The target was the phage tail assembly chaperone protein (E, or 41 or 14) from Rhodobacter.

Target sequence: MSRRGEGEAAFTFKGADYRLVIDFNALADFEDQIGENAFARLDRSLDVPLTAVEQRAFLWAALRDQHPQIDLRAAGKMVKAGRLAFRAALASFLAEPETGEEEEEEEGAGESGGGK

Starting antibody Fv, numbered sequentially along each chain: VH: QVQLQQSDAELVKPGASVKISCKASGYTFRIKVIHWVKQKPEQGLEWIGYIFIRRGWTKYNEKFKGKATLTADKSSSTAYMQLNSLTSEDSAVYFCKMLSSHYWGQGTTLTVSS VL: DIVMTQSQKFMSTSLGNRVSVTCKASQNIRNNLAWFQQKPGQSPKTLIYSASKRHSGVPDRFTGSGSGTDFTLTINNVQSEDLAEYFCQQDLTSSQTFGGGTKLEIK

Computed backbone of the complex, before any changes:
Amino acid sequence: MSRRGEGEAAFTFKGADYRLVIDFNALADFEDQIGENAFARLDRSLDVPLTAVEQRAFLWAALRDQHPQIDLRAAGKMVKAGRLAFRAALASFLAEPETGEEEEEEEGAGESGGGK
Amino acid sequence: QVQLQQSDAELVKPGASVKISCKASGYTFRIKVIHWVKQKPEQGLEWIGYIFIRRGWTKYNEKFKGKATLTADKSSSTAYMQLNSLTSEDSAVYFCKMLSSHYWGQGTTLTVSS
Amino acid sequence: DIVMTQSQKFMSTSLGNRVSVTCKASQNIRNNLAWFQQKPGQSPKTLIYSASKRHSGVPDRFTGSGSGTDFTLTINNVQSEDLAEYFCQQDLTSSQTFGGGTKLEIK
């Protein structure tokens, strides 16, 4: 069983195992490929799904930490095989529960209990 | 419906440090990135940096590296900005601003006076 | 960094008139442009995002136009409450940059 960290997942393609890592560098590489702010683009993806070009770019970016030899075209061939693993990695990167937990913002009464 | 509530105005001495808070509440966006912006009287808006609350990842305007430190408490959706070695040049109104939907906090006035 | 330029620092007009505030980016930002209104002593309020989309609650007399490097905020039928400073801001990159602002005075 593969171990998974936050923002990590794995998949199999043509008999080989691949590990995805969505970290700060992956976001930077994705940003460079799509030419716009990665956080803003990912937030908007709730309304406007990523295009094929953007999906390939993000999968490629997520492969670079463990598989730096894979280029954009090769990553594009893996999009279908990697789709579920990519969704899982993205969900864990956002620190969203995959298993039905809901995240709620508390409305403040004007004071924060806050500090680290 | 989204609100960014900032901590109260501060009056501090030169050389001190201050920590300003910004709590996000209301309908939540999955990606909570808080930007900090400085505005001095009769001057424009100046970007300080951002923090991605859920991961604690930051990026700074080079002008503010060493001056500002951004932190977050993800359980309360609160971002913090600490300003160090304060001088009169740091007297300004500081805003937090959410990336998604461009919501602004009410501002925190910092006065650095001897 | 992407430099945002508002060439007019001050503008004066009369009630009911139409005014245009311009903003120029130092490079192509496509439609990644927002407009803010800031009244004296208040925080900025978002008027327009994505160059032309009105934010919630913004009157339709505020319109945004342009793409690429040249952008315009148009205020039709200027009202007394439009006395404010208007800023543009690019959000193409995570390193946000702002225009210098345009103060609108109403005679």

All structures and outcomes here were computed, not measured, and real binding may differ.

The first variant, heavy-chain I31V and R55Y with light-chain R30K and T93S, ranked far lower than the start, which remained the working design. Heavy-chain Ile31 had nestled among target Phe39, Leu42, Asp43 and Leu94, and heavy-chain Arg55 had paired with target Glu6. Valine may have underfilled that largely hydrophobic patch, but the variant could not be placed reliably.

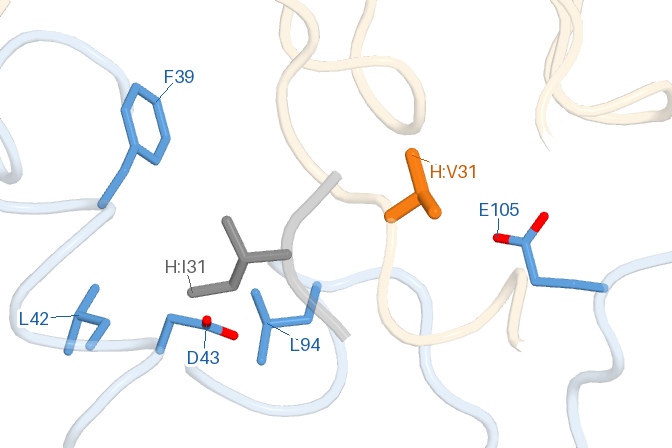
Heavy-chain I31V overlaid on the earlier pose, with the old side chain gray, the new one orange, and target residues including Phe39, Leu42 and Leu94 blue. Only one of the repeated predictions is pictured each time, with dashes for its possible hydrogen bonds; the description keeps to bonds found in a majority of the models.

Heavy-chain K32Y with light-chain R30K, H55F and L92V was predicted to bind far worse, leaving no trustworthy complex. Only light-chain Arg30 and Leu92 had made steady contacts, along the target's Gly35–Asn37 loop, so a disturbance there was one possibility.

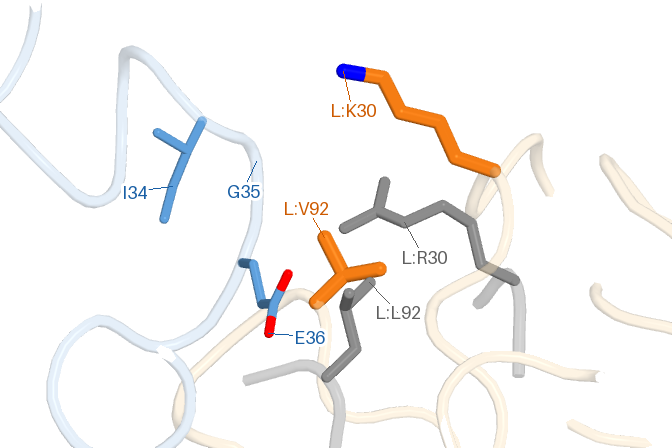
Light-chain L92V and R30K beside target Ile34, Gly35 and Glu36.

With heavy-chain K32R, V33L, T58F and S100H, predicted affinity decreased sharply. Heavy-chain Val33 had rested against target Phe39, and heavy-chain Ser100 had hydrogen-bonded to target Asp43. Larger side chains may have crowded these sites, although their placement was uncertain.

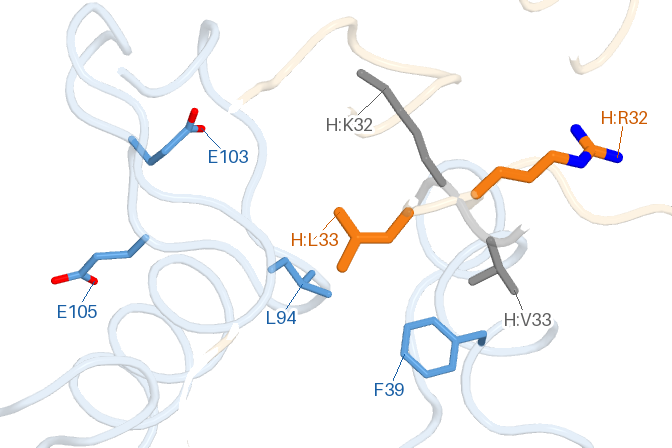
Heavy-chain K32R and V33L with target Phe39 and Leu94.

Heavy-chain F29H, F52I and R54K together ranked far lower and gave no dependable binding mode. Heavy-chain Phe52 had contacted target Phe39 and Phe93, and heavy-chain Arg54 had lain against target Ala95. Removing a ring from the aromatic cluster plausibly contributed.

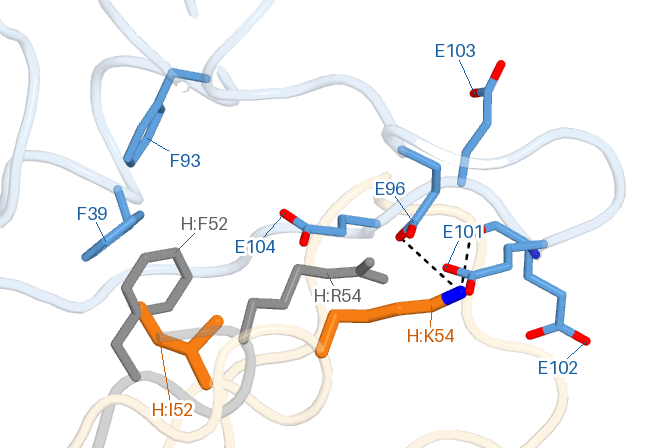
Heavy-chain R54K and F52I with target Phe39, Phe93 and Glu96.

Combining heavy-chain R30H, I31N and V33I with light-chain L92K was predicted to impair binding severely. All the replaced residues had touched the target, and the new arrangement was unresolved. Polar asparagine probably suited the patch around target Phe39 and Leu42 poorly.

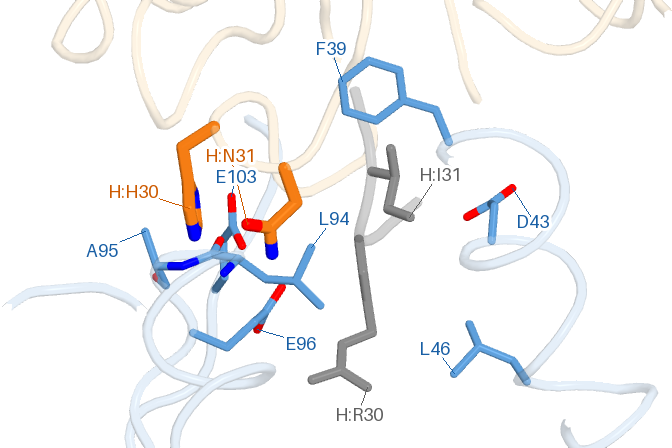
Heavy-chain I31N and R30H overlaid on the earlier pose, with target Phe39, Asp43 and Leu46.

The next variant, heavy-chain R30H, I31T and V33L, was predicted to bind far worse and found no reliable orientation. This stretch of CDR-H1 had covered target Phe39, Leu42 and Leu46, and the repeated losses suggested that it needed a close fit.

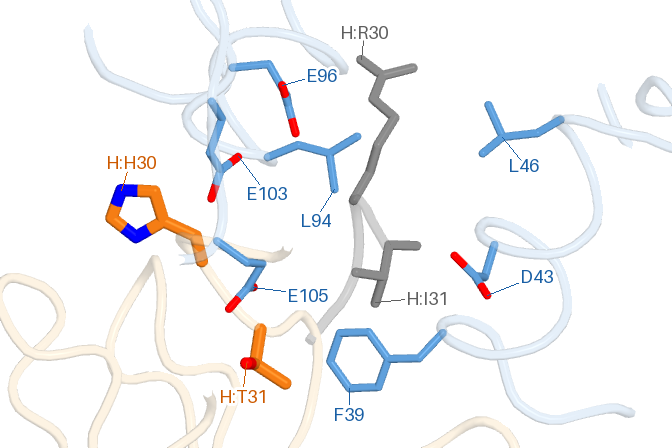
Heavy-chain R30H and I31T overlaid on the earlier pose, with target Phe39, Asp43 and Leu46.

Heavy-chain R54K and L99N with light-chain L92F and Q96E increased predicted affinity and became the working design. Where arginine had simply leaned on target Ala95, heavy-chain Lys54 formed a salt bridge with target Glu6 and hydrogen bonds to the target backbone at Ser92 and Ala95. Heavy-chain Asn99 gave up leucine's packing against target Phe39 and Ala40. Light-chain Phe92 extended to target Gly35, while light-chain Glu96 only grazed target Asn37. The binder also shifted, adding light-chain hydrogen bonds to target Glu36 and Asn37. These gains may have outweighed the lost packing, but no mutation could be credited alone.

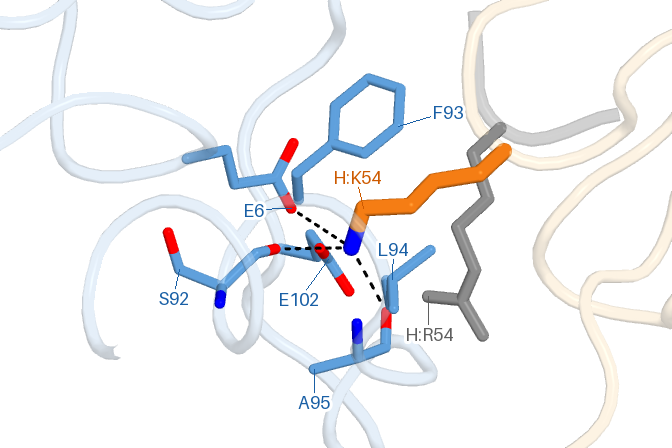
Heavy-chain R54K with target Glu6, Ser92 and Ala95, the old binder overlaid on the new pose.

Heavy-chain K59F and S100M with light-chain S94L ranked far lower, without a credible complex. Heavy-chain Ser100 had skimmed target Ala40 and Asp43, as light-chain Ser94 had target Glu31 and Asn37. These partly polar margins may have lacked room for larger hydrophobic groups.

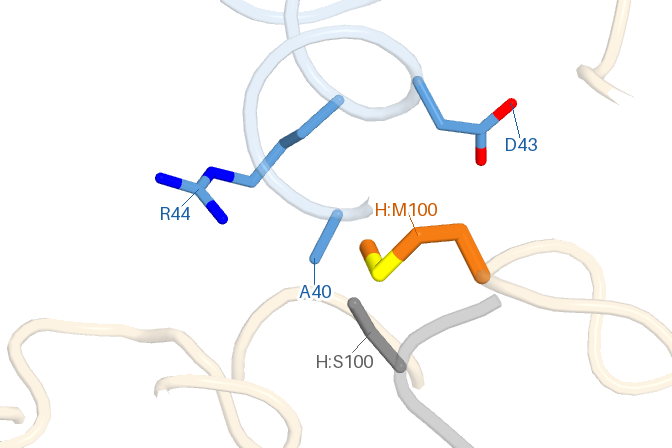
Heavy-chain S100M near target Ala40, Asp43 and Arg44.

After heavy-chain R55N and light-chain D91Q, T93N and S95Y, predicted affinity decreased steeply. Heavy-chain Arg55 had lain against target Phe93, and light-chain Asp91 and Thr93 had bonded through their backbones to target Asn37. CDR-L3 may have changed shape, but the model was too uncertain to tell.

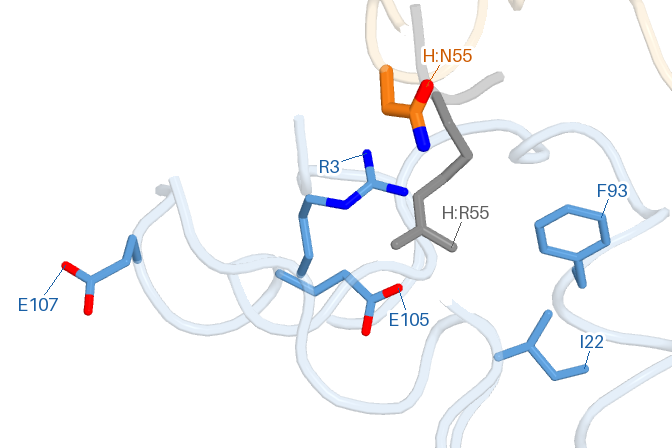
Heavy-chain R55N with target Arg3, Ile22 and Phe93.

Heavy-chain Y27K with light-chain R30K and T93S left predicted binding about level and was not kept. Light-chain Lys30 retained the salt bridge to target Glu36, but hydrogen bonds to target Ile34 and Asn37 disappeared. New contact between heavy-chain Ser100 and target Asp43 perhaps compensated. Heavy-chain position 27 made no steady contact either way.

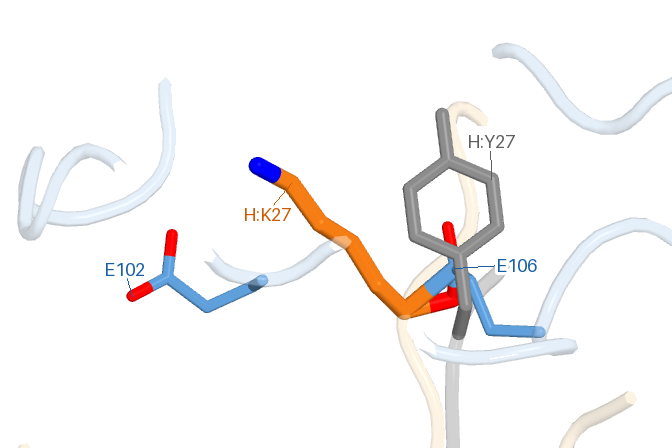
Heavy-chain Y27K with target Glu102 and Glu106, the old binder overlaid on the new pose.

Pairing heavy-chain N99S with light-chain R30K was predicted to diminish binding. Serine lost asparagine's faint contact with target Asp43, lysine lost the bond to target Ile34, and light-chain Asn32 released target Glu36. The thinner polar network could account for the decline.

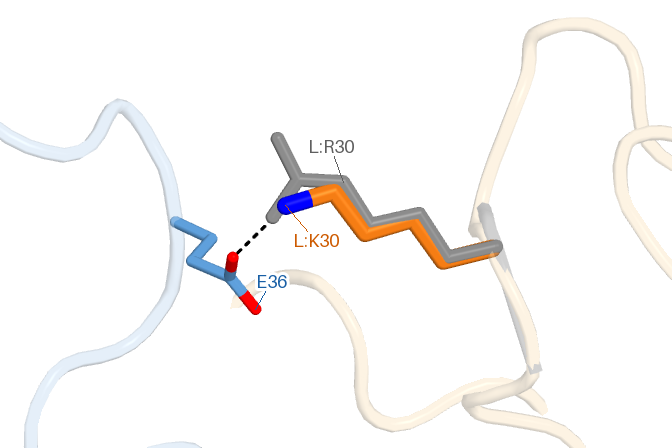
Light-chain R30K with target Glu36, the old binder overlaid on the new pose.

Heavy-chain Y50F, K54R and N99G ranked lower. Heavy-chain Phe50 still met target Phe39, the restored arginine paired with target Glu96 instead of Glu6, and glycine made no steady contact. As the binder moved, heavy-chain Arg30 lost contacts with target Asp43 and Asp47, a likely cost.

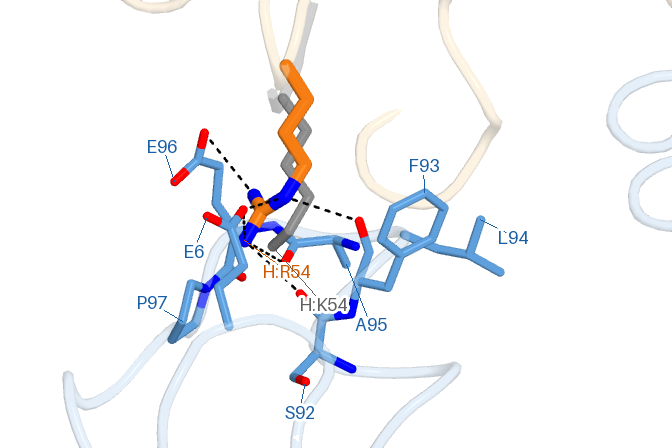
Heavy-chain K54R among target Glu6, Phe93, Ala95 and Glu96.

Heavy-chain T28S, R55Y and H102D were predicted to improve binding and entered the working design. Heavy-chain Tyr55 kept the packing against target Phe93 and added a hydrogen bond to its backbone; the other new residues had no steady partners. In the shifted complex, target Asp43 bonded to heavy-chain Ser101 instead of Ile31, and light-chain Asp91 reached target Ala40 and Arg44. Aromatic packing and repositioning may both have helped.

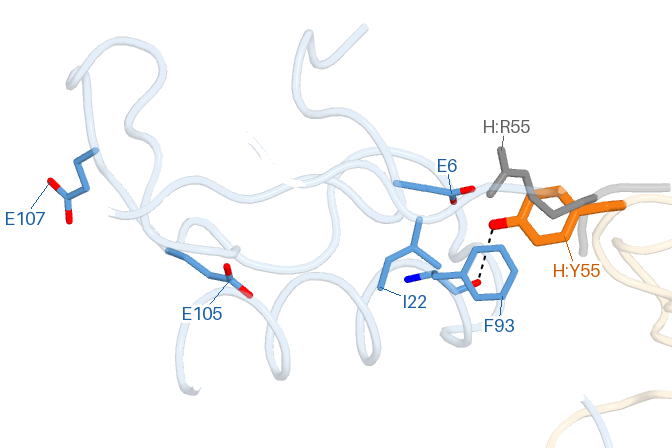
Heavy-chain R55Y with target Glu6, Ile22 and Phe93.

With heavy-chain Y27K and light-chain R30K, predicted affinity decreased. Heavy-chain Lys27 found no steady partner, and light-chain Lys30 again kept target Glu36 while losing the Ile34 backbone. That loss or the accompanying shift might have contributed.

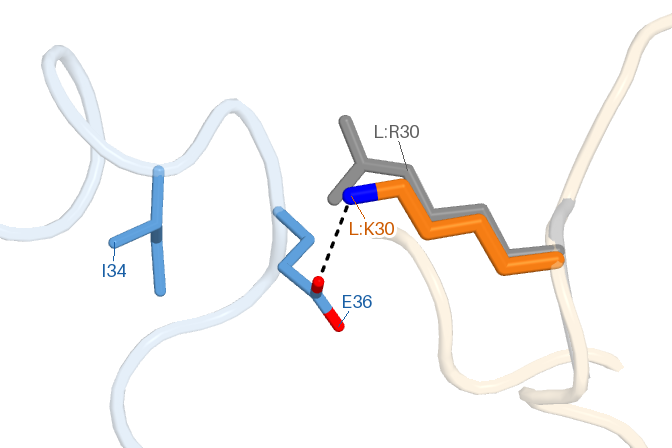
Light-chain R30K with target Ile34 and Glu36, the old binder overlaid on the new pose.

Heavy-chain F29Y and W57L with light-chain Y49F were predicted to bind far worse. Heavy-chain Trp57 had spanned target Asp23, Phe24, Leu27, Phe39 and Phe93, of which leucine reached only Phe24. Losing the broad indole ring was probably costly, though light-chain Phe49 also lacked tyrosine's hydrogen bond to target Asp47. Heavy-chain Tyr29 preserved contact with target Leu46.

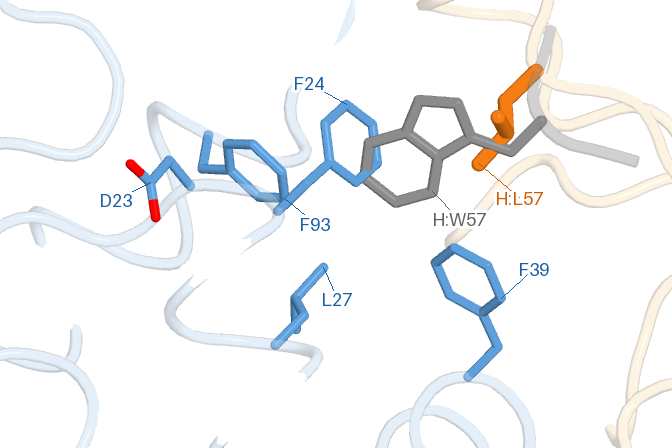
Heavy-chain W57L with target Phe24, Leu27, Phe39 and Phe93.

Light-chain R30K and S95P were predicted to boost binding and were carried forward. Lysine again held only target Glu36, and proline made no steady contact. Elsewhere, heavy-chain Lys59 paired with target Glu31 and heavy-chain Tyr55 moved its hydrogen bond to target Glu6, while some contacts with target Phe39 and Asn37 lapsed. Because R30K had accompanied no earlier gain, stiffening of CDR-L3 by proline was a plausible, untested explanation.

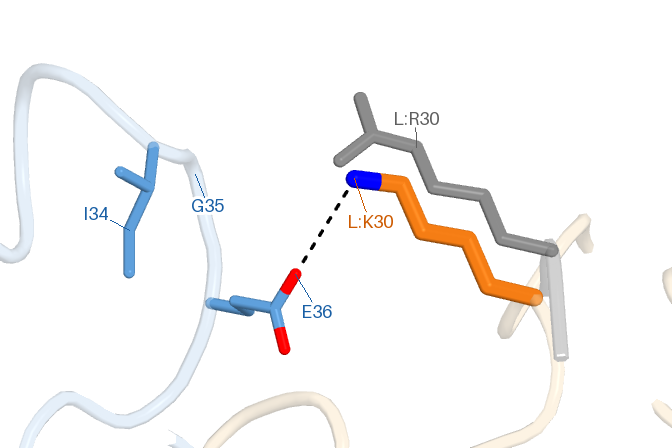
Light-chain R30K beside target Ile34, Gly35 and Glu36.

That variant was the best overall, ranking far higher than the start with a confidently predicted interface. It carried heavy-chain T28S, R54K, R55Y, L99N and H102D, and light-chain R30K, L92F, S95P and Q96E.

Final design: VH: QVQLQQSDAELVKPGASVKISCKASGYSFRIKVIHWVKQKPEQGLEWIGYIFIKYGWTKYNEKFKGKATLTADKSSSTAYMQLNSLTSEDSAVYFCKMNSSDYWGQGTTLTVSS VL: DIVMTQSQKFMSTSLGNRVSVTCKASQNIKNNLAWFQQKPGQSPKTLIYSASKRHSGVPDRFTGSGSGTDFTLTINNVQSEDLAEYFCQQDFTSPETFGGGTKLEIK

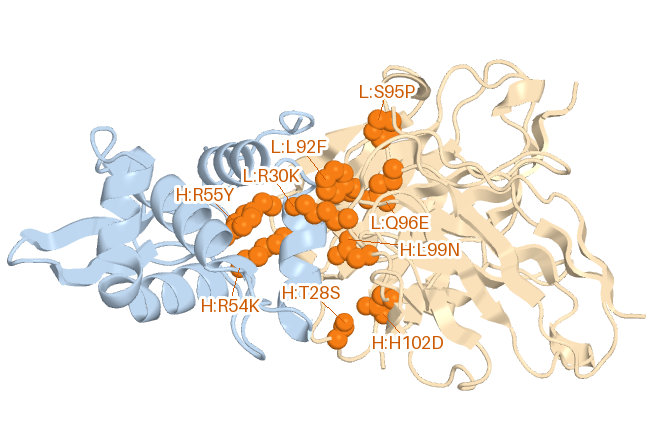
The final complex, with the target pale blue, the binder pale orange and side chains changed from the start as orange spheres.

The predictions favored a hydrophobic core over target Phe24, Phe39 and Phe93, built from aliphatic heavy-chain Ile31 and Val33 and aromatic heavy-chain Tyr50, Phe52, Tyr55 and Trp57. Around it they favored positive charges facing target acids: heavy-chain Arg30 toward Asp43 and Asp47, Lys54 toward Glu6, Lys59 toward Glu31, and arginine or lysine at light-chain position 30 toward Glu36. Light-chain Asp91, Phe92 and Ser94 completed the interface with backbone hydrogen bonds to target Asn37, perhaps supported by light-chain Pro95.

The predictions disfavored smaller or polar residues at heavy-chain position 31, extra bulk at heavy-chain positions 33 and 100 or light-chain position 94, and loss of the rings at heavy-chain positions 52 and 57. Every mutation came with others, so these cautions remained inferences: heavy-chain R54K and R55Y each appeared in a far lower-ranked variant before joining the best design.